An arginine on a helix near the C-terminus lies at the centre of this site on 2-hydroxy-3-oxopropionate reductase from Pseudomonadota. The binder is a nanobody, numbered sequentially along its chain. All structures and binding effects here are computed, not measured, and may be mistaken.

Target sequence: MGPHGAGQLAKLANQMIVGITIGAVAEALLLAERGGADPAKVREALRGGFADSRILEVHGQRMVERDFAKRAAITVQIKDLRNALTTGAELGFDAPITQLFEQLYRSAADHGWADADHAGLWLELARRNGMK

Starting nanobody: QVQLQESGGGLVQAGGSLRLSCAASGNVSLIVWMGWYRQAPGKEREFVAGILGDLTNYADSVKGRFTISRDNAKNTVYLQMNSLKPEDTAVYYCAASLVGSTKLYWGQGTQVTVSS

The predicted pose of the binder on its target:
């Protein structure tokens, strides 16, 4: 029997893109901040270009404001990425980017941010780099 | 490599206070995060409080009663525990992580027992 329907696969694709893009936005804003740029201004400069996304708009704003109150918990993001990895394994598909980000979200949870919003992956990346 | 040594545990009446300490040694200049976990008998270890620079966070069950603080000169983190309840009874573990790594270093734990 087939393991998955098209709707389930589309949901997994959505969760992979959301989870990974959050990390991409967080890391880029942190790098820019380390280099002396104002992350709020960097976020605005990226709007409208190829780096723009709903995640840059919504979750990027949470990062700029340091607002990590739970809206979608990091624990939920971990579960969703694990589901994607499990489905990938059943289909013989290797997802190295998803695997890396699942590990990063797990590290965030291990540092007490399990119930923070998933934009709180920013906290783990900041911790990893000795920033706050 | 870091080593962590907890102290300050003990027996206390409900409503009382304790202050836990955790002294770090070894490559302490690389420590970027410290925190406290606890484990009651038959339960999984759970997060209590963490500190990253000046940023602190707490488990909901202890918010408002416990305060984490850090003395960088002594490489020591503290957990001030006020208004203690019997459900706070557990072994309390200090944890630390280093720049560039996800690995957690753990202390040996200190017992806190809150009698009713």
């Amino acid at each position: 029997m087939g393991p998955h329907g098209a709707g389930q696969l589309a949901k997994l694709a959505n969760q992979m893109i959301v989870g990974i893009t959050i990390g991409a936005v967080a890391e880029a804003l942190l790098l820019a901040e380390r280099g002396g740029a104002d992350p709020a201004k960097v976020r605005e400069a990226l709007r409208g270009g190829f780096a723009d996304s709903r995640i840059l708009e919504v979750h990027g704003q949470r990062m700029v404001e340091r607002d990590f109150a739970k809206r979608a918990a990091i624990t939920v993001q971990i579960k969703d990425l694990r589901n994607a990895l499990t489905t990938g394994a059943e289909l013989g598909f290797d997802a190295p980017i998803t695997q890396l980000f699942e590990q990063l979200y797990r590290s965030a949870a291990d540092h007490g941010w399990a119930d923070a919003d998933h934009a709180g992956l920013w906290l783990e990346l900041a911790r990893r780099n000795g920033m706050k | 490599q870091v080593q962590l040594q907890e102290s300050g545990g003990g027996l206390v009446q409900a409503g009382g206070s304790l202050r836990l300490s955790c002294a770090a040694s070894g490559n302490v200049s690389l420590i970027v995060w410290m925190g406290w976990y606890r484990q009651a008998p038959g339960k999984e270890r759970e997060f209590v409080a963490g500190i990253l620079g000046d940023l602190t966070n707490y488990a909901d069950s202890v918010k408002g009663r416990f305060t984490i603080s850090r003395d960088n000169a002594k490489n020591t983190v503290y957990l001030q525990m006020n208004s203690l309840k019997p459900e706070d009874t557990a072994v309390y573990y200090c944890a630390a992580s280093l720049v560039g790594s996800t690995k957690l270093y753990w202390g040996q734990g200190t017992q806190v027992t809150v009698s009713s």

That arginine, the target's Arg127, initially meets all three binder CDR loops, while the target's His111 meets CDR1 and CDR3. Mutations are always in the binder, and their contact partners are in the target. Each step is made on the running best and compared with it.

Step 1 puts glutamate in place of Ser97 in CDR3, and predicted affinity decreases sharply. The serine hydrogen-bonds to His111 and Arg127, whereas the variant has no reliable pose. Although its charge complements arginine, glutamate may be too long for this spot.

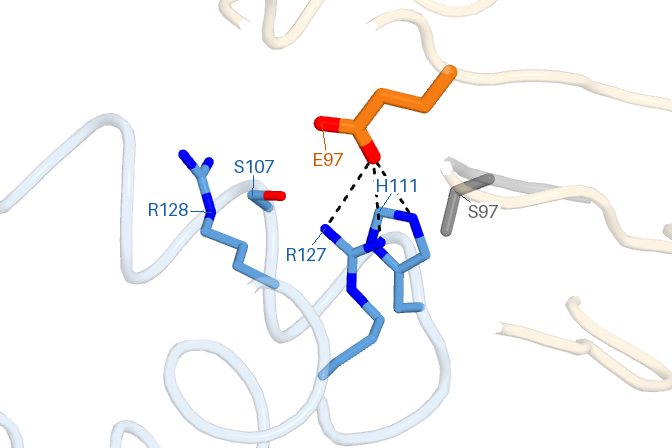
Glutamate in place of Ser97 near target His111 and Arg127, with the old side chain gray, the new one orange and target residues blue. Only one of the repeated predictions is pictured each time, with dashes for its possible hydrogen bonds; the text goes by what most predictions agree on, which may be fewer bonds.

Step 2, with arginine in place of Leu55 (CDR2), arginine in place of Ser97 and proline in place of Ser101 (CDR3), is a large predicted loss. Leu55 only grazes Leu123, but both serines bond to Arg127, Ser101 through its backbone. The model cannot place the variant confidently, and no single mutation can be blamed.

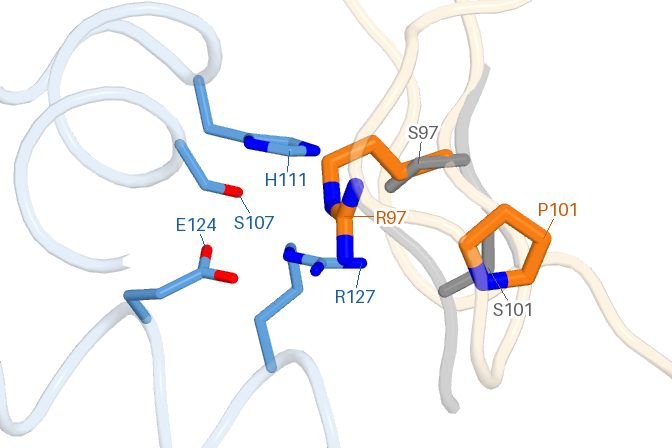
Arginine in place of Ser97 and proline in place of Ser101, overlaid on the earlier pose near target His111 and Arg127.

Step 3 introduces tryptophan in place of Asp54 (CDR2), lysine in place of Ser97 and arginine in place of Gly100 (CDR3), and is far less likely to bind, by the model. Previously, Asp54 forms a salt bridge with Lys132 and Gly100 pairs backbones with Arg128. No dependable pose remains, perhaps partly because lysine brings positive charge beside Arg127.

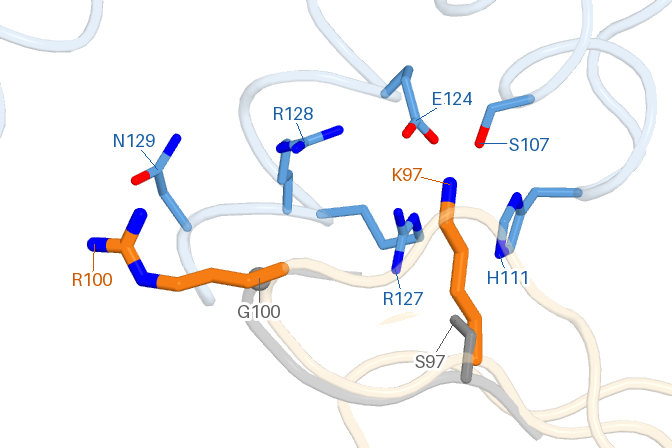
Lysine in place of Ser97 and arginine in place of Gly100, overlaid on the earlier pose near target Arg127 and Arg128.

In step 4, leucine in place of Trp33 (CDR1), valine in place of Leu52 (CDR2) and tryptophan in place of Ser101 are predicted to destabilize the complex greatly. Trp33 and Leu52 both rest against Trp113 and Arg127, so smaller side chains may leave gaps, though the variant's pose is too uncertain to tell.

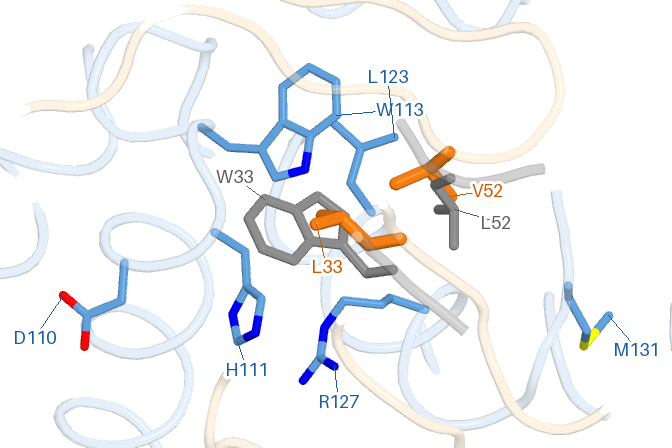
Leucine in place of Trp33 and valine in place of Leu52, near target His111, Trp113 and Arg127.

Step 5 has valine in place of Thr102 and aspartate in place of Leu104, both in CDR3, and is expected to be a weaker binder. Position 104 trades packing against Asp110 and His111 for a hydrogen bond to His111 and a salt bridge with Arg127. However, position 102 loses Ser107, and Val32 and Trp33 in CDR1 give up contacts, which may outweigh those gains.

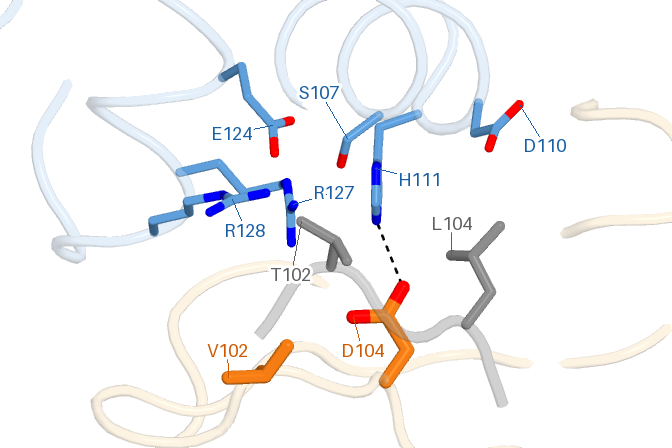
Aspartate in place of Leu104 and valine in place of Thr102, near target Ser107, His111 and Arg127.

With phenylalanine in place of Trp33 and valine in place of Gly100, step 6 gives a large predicted loss. Val100 keeps the backbone pairing with Arg128. Phenylalanine still lies against His111 and Arg127, but it misses Trp113 and lacks the ring NH to bond with the His111 backbone, a plausible cost.

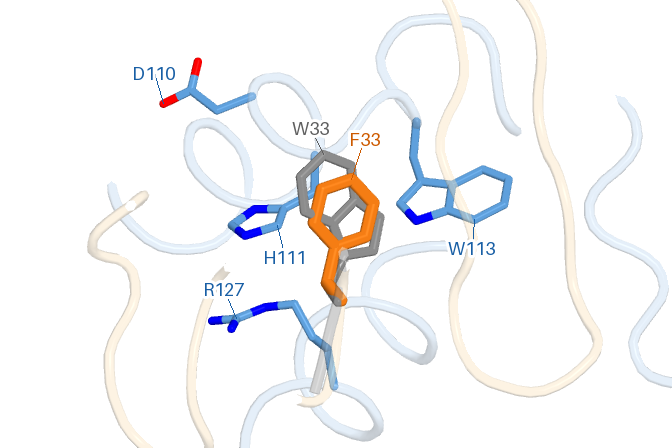
Phenylalanine in place of Trp33, near target His111, Trp113 and Arg127.

Predicted affinity decreases in step 7, which carries glycine in place of Ser97, glycine in place of Ser101 and serine in place of Thr102. Gly101 retains the backbone bond to Arg127, and Ser102 gains hydrogen bonds to Ser107 and Arg128. Gly97, lacking a hydroxyl, only brushes His111 and Arg127, suggesting that small size alone is insufficient there.

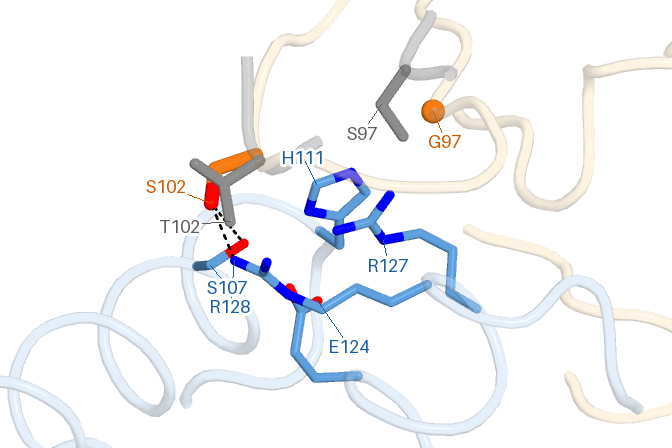
Serine in place of Thr102 and glycine in place of Ser97, near target Ser107, His111, Arg127 and Arg128.

Step 8 pairs glycine in place of Ser97 with aspartate in place of Ser101 and is expected to be a much weaker binder. The hydrogen bonds at 97 vanish again, and the binder's Val99 leaves Asn129. Asp101 keeps the backbone bond to Arg127 but adds no salt bridge. The starting design is still the running best.

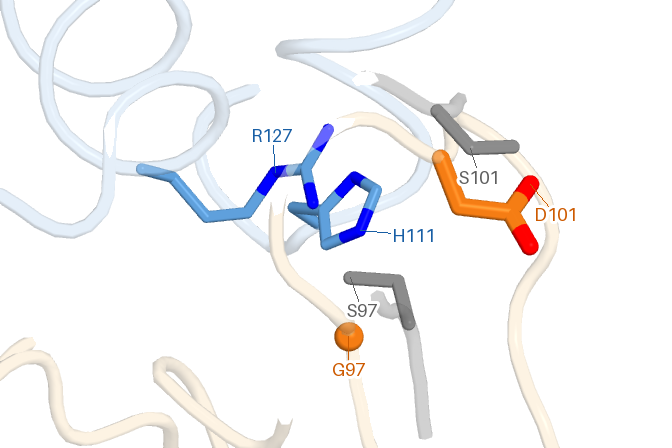
Glycine in place of Ser97 and aspartate in place of Ser101, near target His111 and Arg127.

In step 9, threonine in place of Val32 in CDR1 is predicted to stabilize the complex. Valine simply leans on Arg127, while threonine also hydrogen-bonds to its backbone and side chain and touches Gly130. Adding a hydroxyl with little change in size probably explains the gain. This design becomes the running best.

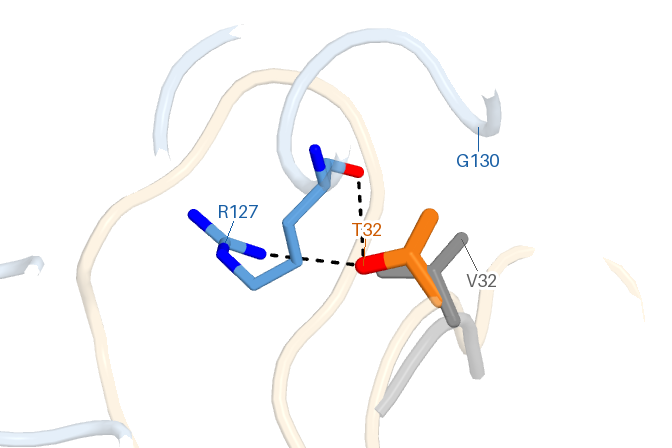
Threonine in place of Val32, near target Arg127 and Gly130.

Step 10 puts tyrosine in place of Leu104, and predicted affinity decreases steeply. Leucine sits against His111, whereas the variant finds no convincing pose. The aromatic ring may be too bulky there.

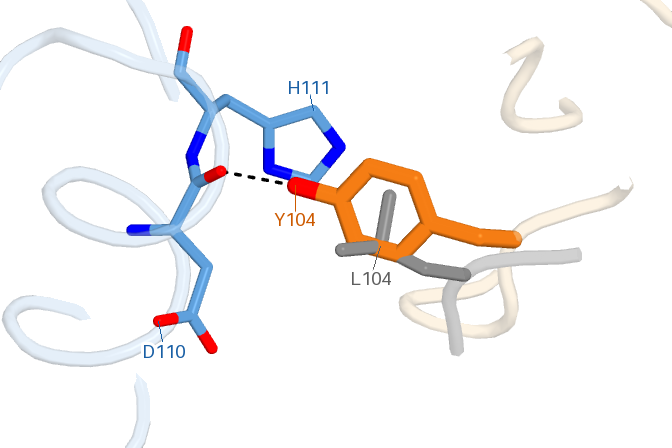
Tyrosine in place of Leu104, near target Asp110 and His111.

Step 11 alters CDR3 with glycine in place of Leu98, serine in place of Gly100 and glycine in place of Thr102, for a predicted loss. Backbone bonds to Arg127 and Arg128 largely persist, but position 102 no longer fits against Ser107, Val99 leaves Asn129, and Thr32 loses its bond to the Arg127 side chain. The added glycines may loosen the loop.

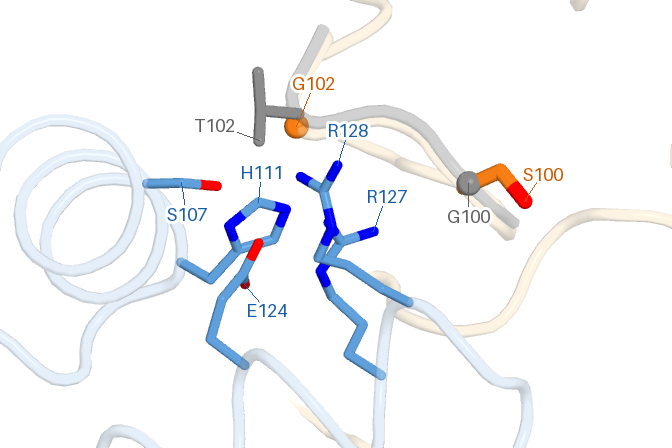
Glycine in place of Thr102 and serine in place of Gly100, near target Ser107, Arg127 and Arg128.

Leucine in place of Gly53 (CDR2), asparagine in place of Ser97 and glutamate in place of Leu98 make step 12 much less likely to bind, by the model. Beforehand, Gly53 grazes Lys132, and both Ser97 and the Leu98 backbone bond to Arg127. Without a trustworthy pose, the cause is unresolved.

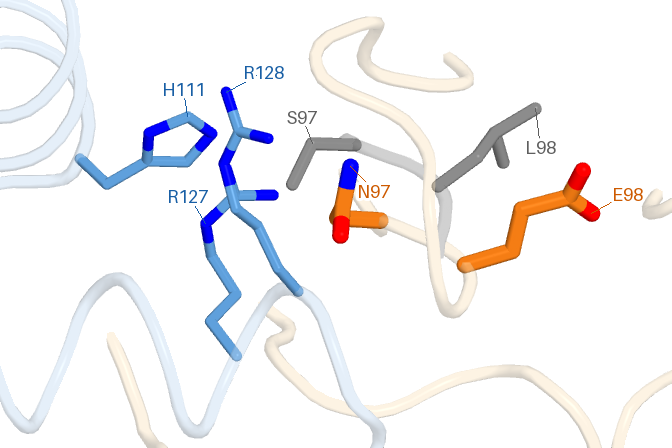
Asparagine in place of Ser97 and glutamate in place of Leu98, near target His111, Arg127 and Arg128.

Step 13 brings arginine in place of Val99, arginine in place of Gly100 and aspartate in place of Leu104, and predicted affinity increases. Asp104 again bonds to His111 and forms a salt bridge with Arg127, while the binder's Asn57 gains contacts with His111 and Trp113. Arg99 trades Asn129 packing for a position near the like-charged target Arg34, and Arg100 hardly touches Arg128, so their contacts do not explain the gain. Aspartate also appears in the predicted loss of step 5, so its effect may depend on accompanying mutations. All three are carried forward.

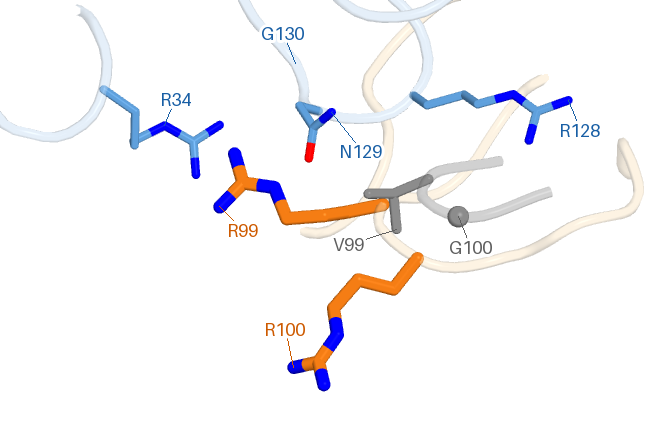
Arginine in place of both Val99 and Gly100, near target Arg34, Arg128 and Asn129.

In step 14, histidine in place of Thr32, tyrosine in place of Gly53 and tyrosine in place of Asn57 (CDR2) are predicted to destabilize the complex severely. Thr32 bonds to the Arg127 backbone, and Asn57 to the backbones of His111 and Gly112. The variant has no reliable pose, possibly because rings cannot reproduce these close polar contacts.

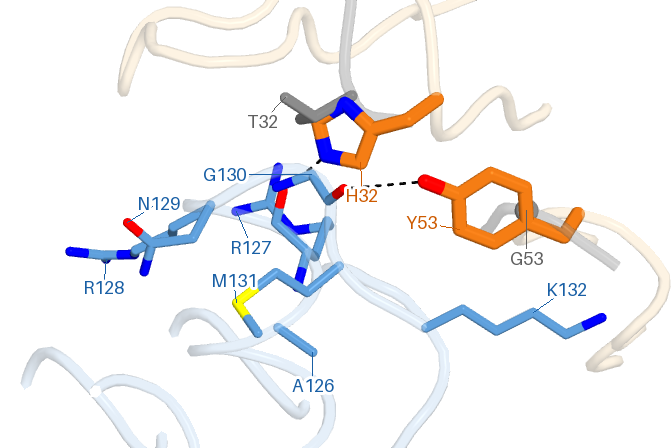
Histidine in place of Thr32 and tyrosine in place of Gly53, near target Arg127, Gly130 and Lys132.

Step 15, isoleucine in place of Ser97, is a large predicted loss. Serine's hydrogen bond to Arg127 is unavailable to a branched hydrocarbon, and the pose becomes uncertain. Together with step 1, this suggests that the position needs a small polar side chain.

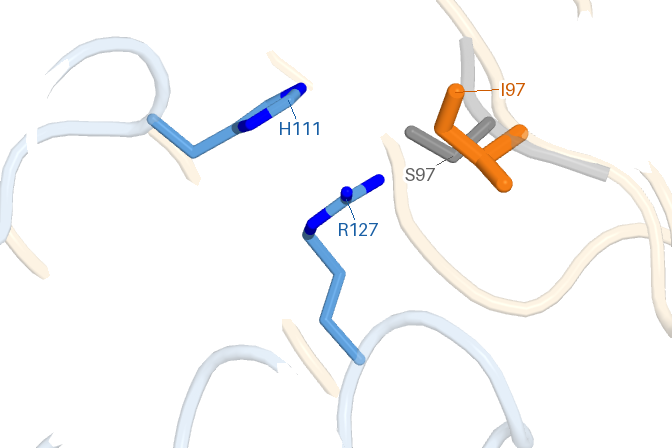
Isoleucine in place of Ser97, near target His111 and Arg127.

Step 16 combines threonine in place of Leu52, asparagine in place of Ser97 and tyrosine in place of Arg99, and is expected to be a weaker binder. Position 52 keeps Arg127 but shifts from Ala126 toward Gly130 and Met131, while Tyr99 only skims Arg128 and Asn129. Asn97 fails to bond to Arg127, and Asn57 loses its bond to Gly112, both of which may contribute.

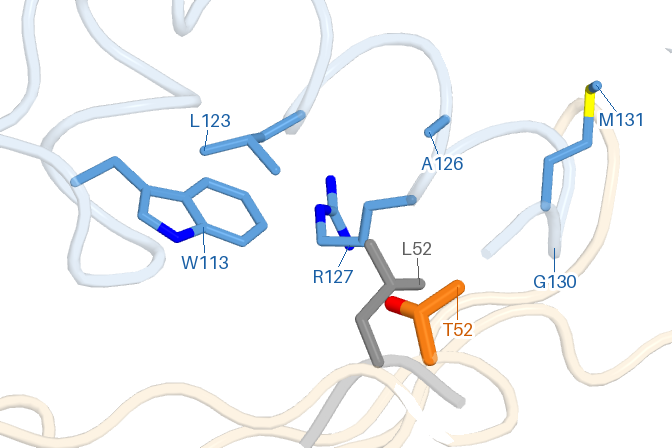
Threonine in place of Leu52, near target Ala126, Arg127, Gly130 and Met131.

Step 17, with glutamate in place of Gly53 and isoleucine in place of Leu55, is more likely to bind, by the model. Both CDR2 positions previously make only glancing contact. Now Glu53 lies against Met131, and Ile55 against Leu123 and Met131. The binder's Leu52 also reaches Met131, and Arg99 bonds to the Asn129 backbone. Fuller coverage of this nonpolar patch is a likely reason, though neither mutation is tested alone. Both are kept.

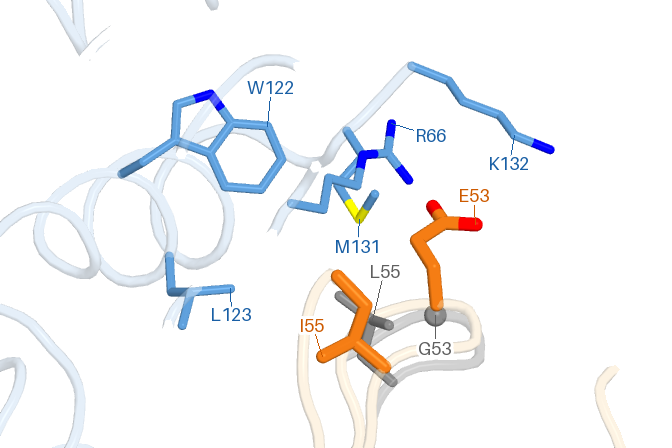
Isoleucine in place of Leu55 and glutamate in place of Gly53, near target Leu123, Met131 and Lys132.

The overall best design carries Thr32, Glu53, Ile55, Arg99, Arg100 and Asp104. It has a confidently modelled interface and is expected to be a much stronger binder than the start.

Final nanobody: QVQLQESGGGLVQAGGSLRLSCAASGNVSLITWMGWYRQAPGKEREFVAGILEDITNYADSVKGRFTISRDNAKNTVYLQMNSLKPEDTAVYYCAASLRRSTKDYWGQGTQVTVSS

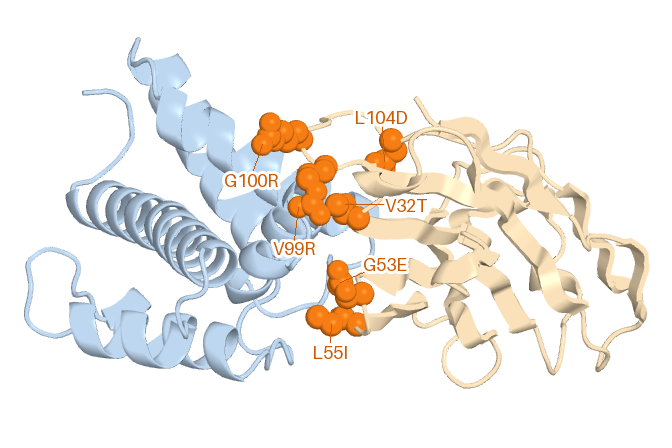
The final complex, with the target pale blue, the binder pale orange and side chains that differ from the start as orange spheres.

The predictions favor a binder that surrounds the target's Arg127 and His111 with well-fitted polar groups: a small hydroxyl side chain at 97, threonine at 32 and, in the right CDR3 context, aspartate at 104. They favor keeping Trp33 against both residues, and Asn57 and framework Tyr37 bonded to the target backbone from Asp110 to Gly112. Aliphatic side chains at 52 and 55, with Glu53 alongside, suit the surface formed by Trp113, Leu123, Ala126 and Met131. Arginines are accommodated at 99 and 100, where bonds go to the target backbone, although their own benefit is unproven.

The clearest things to avoid, by the model, are replacing Ser97 and putting a large ring at 104. Smaller residues at 33 or 52, added glycines in CDR3 and rings at 32, 53 or 57 also accompany predicted losses, but only in combination with other mutations.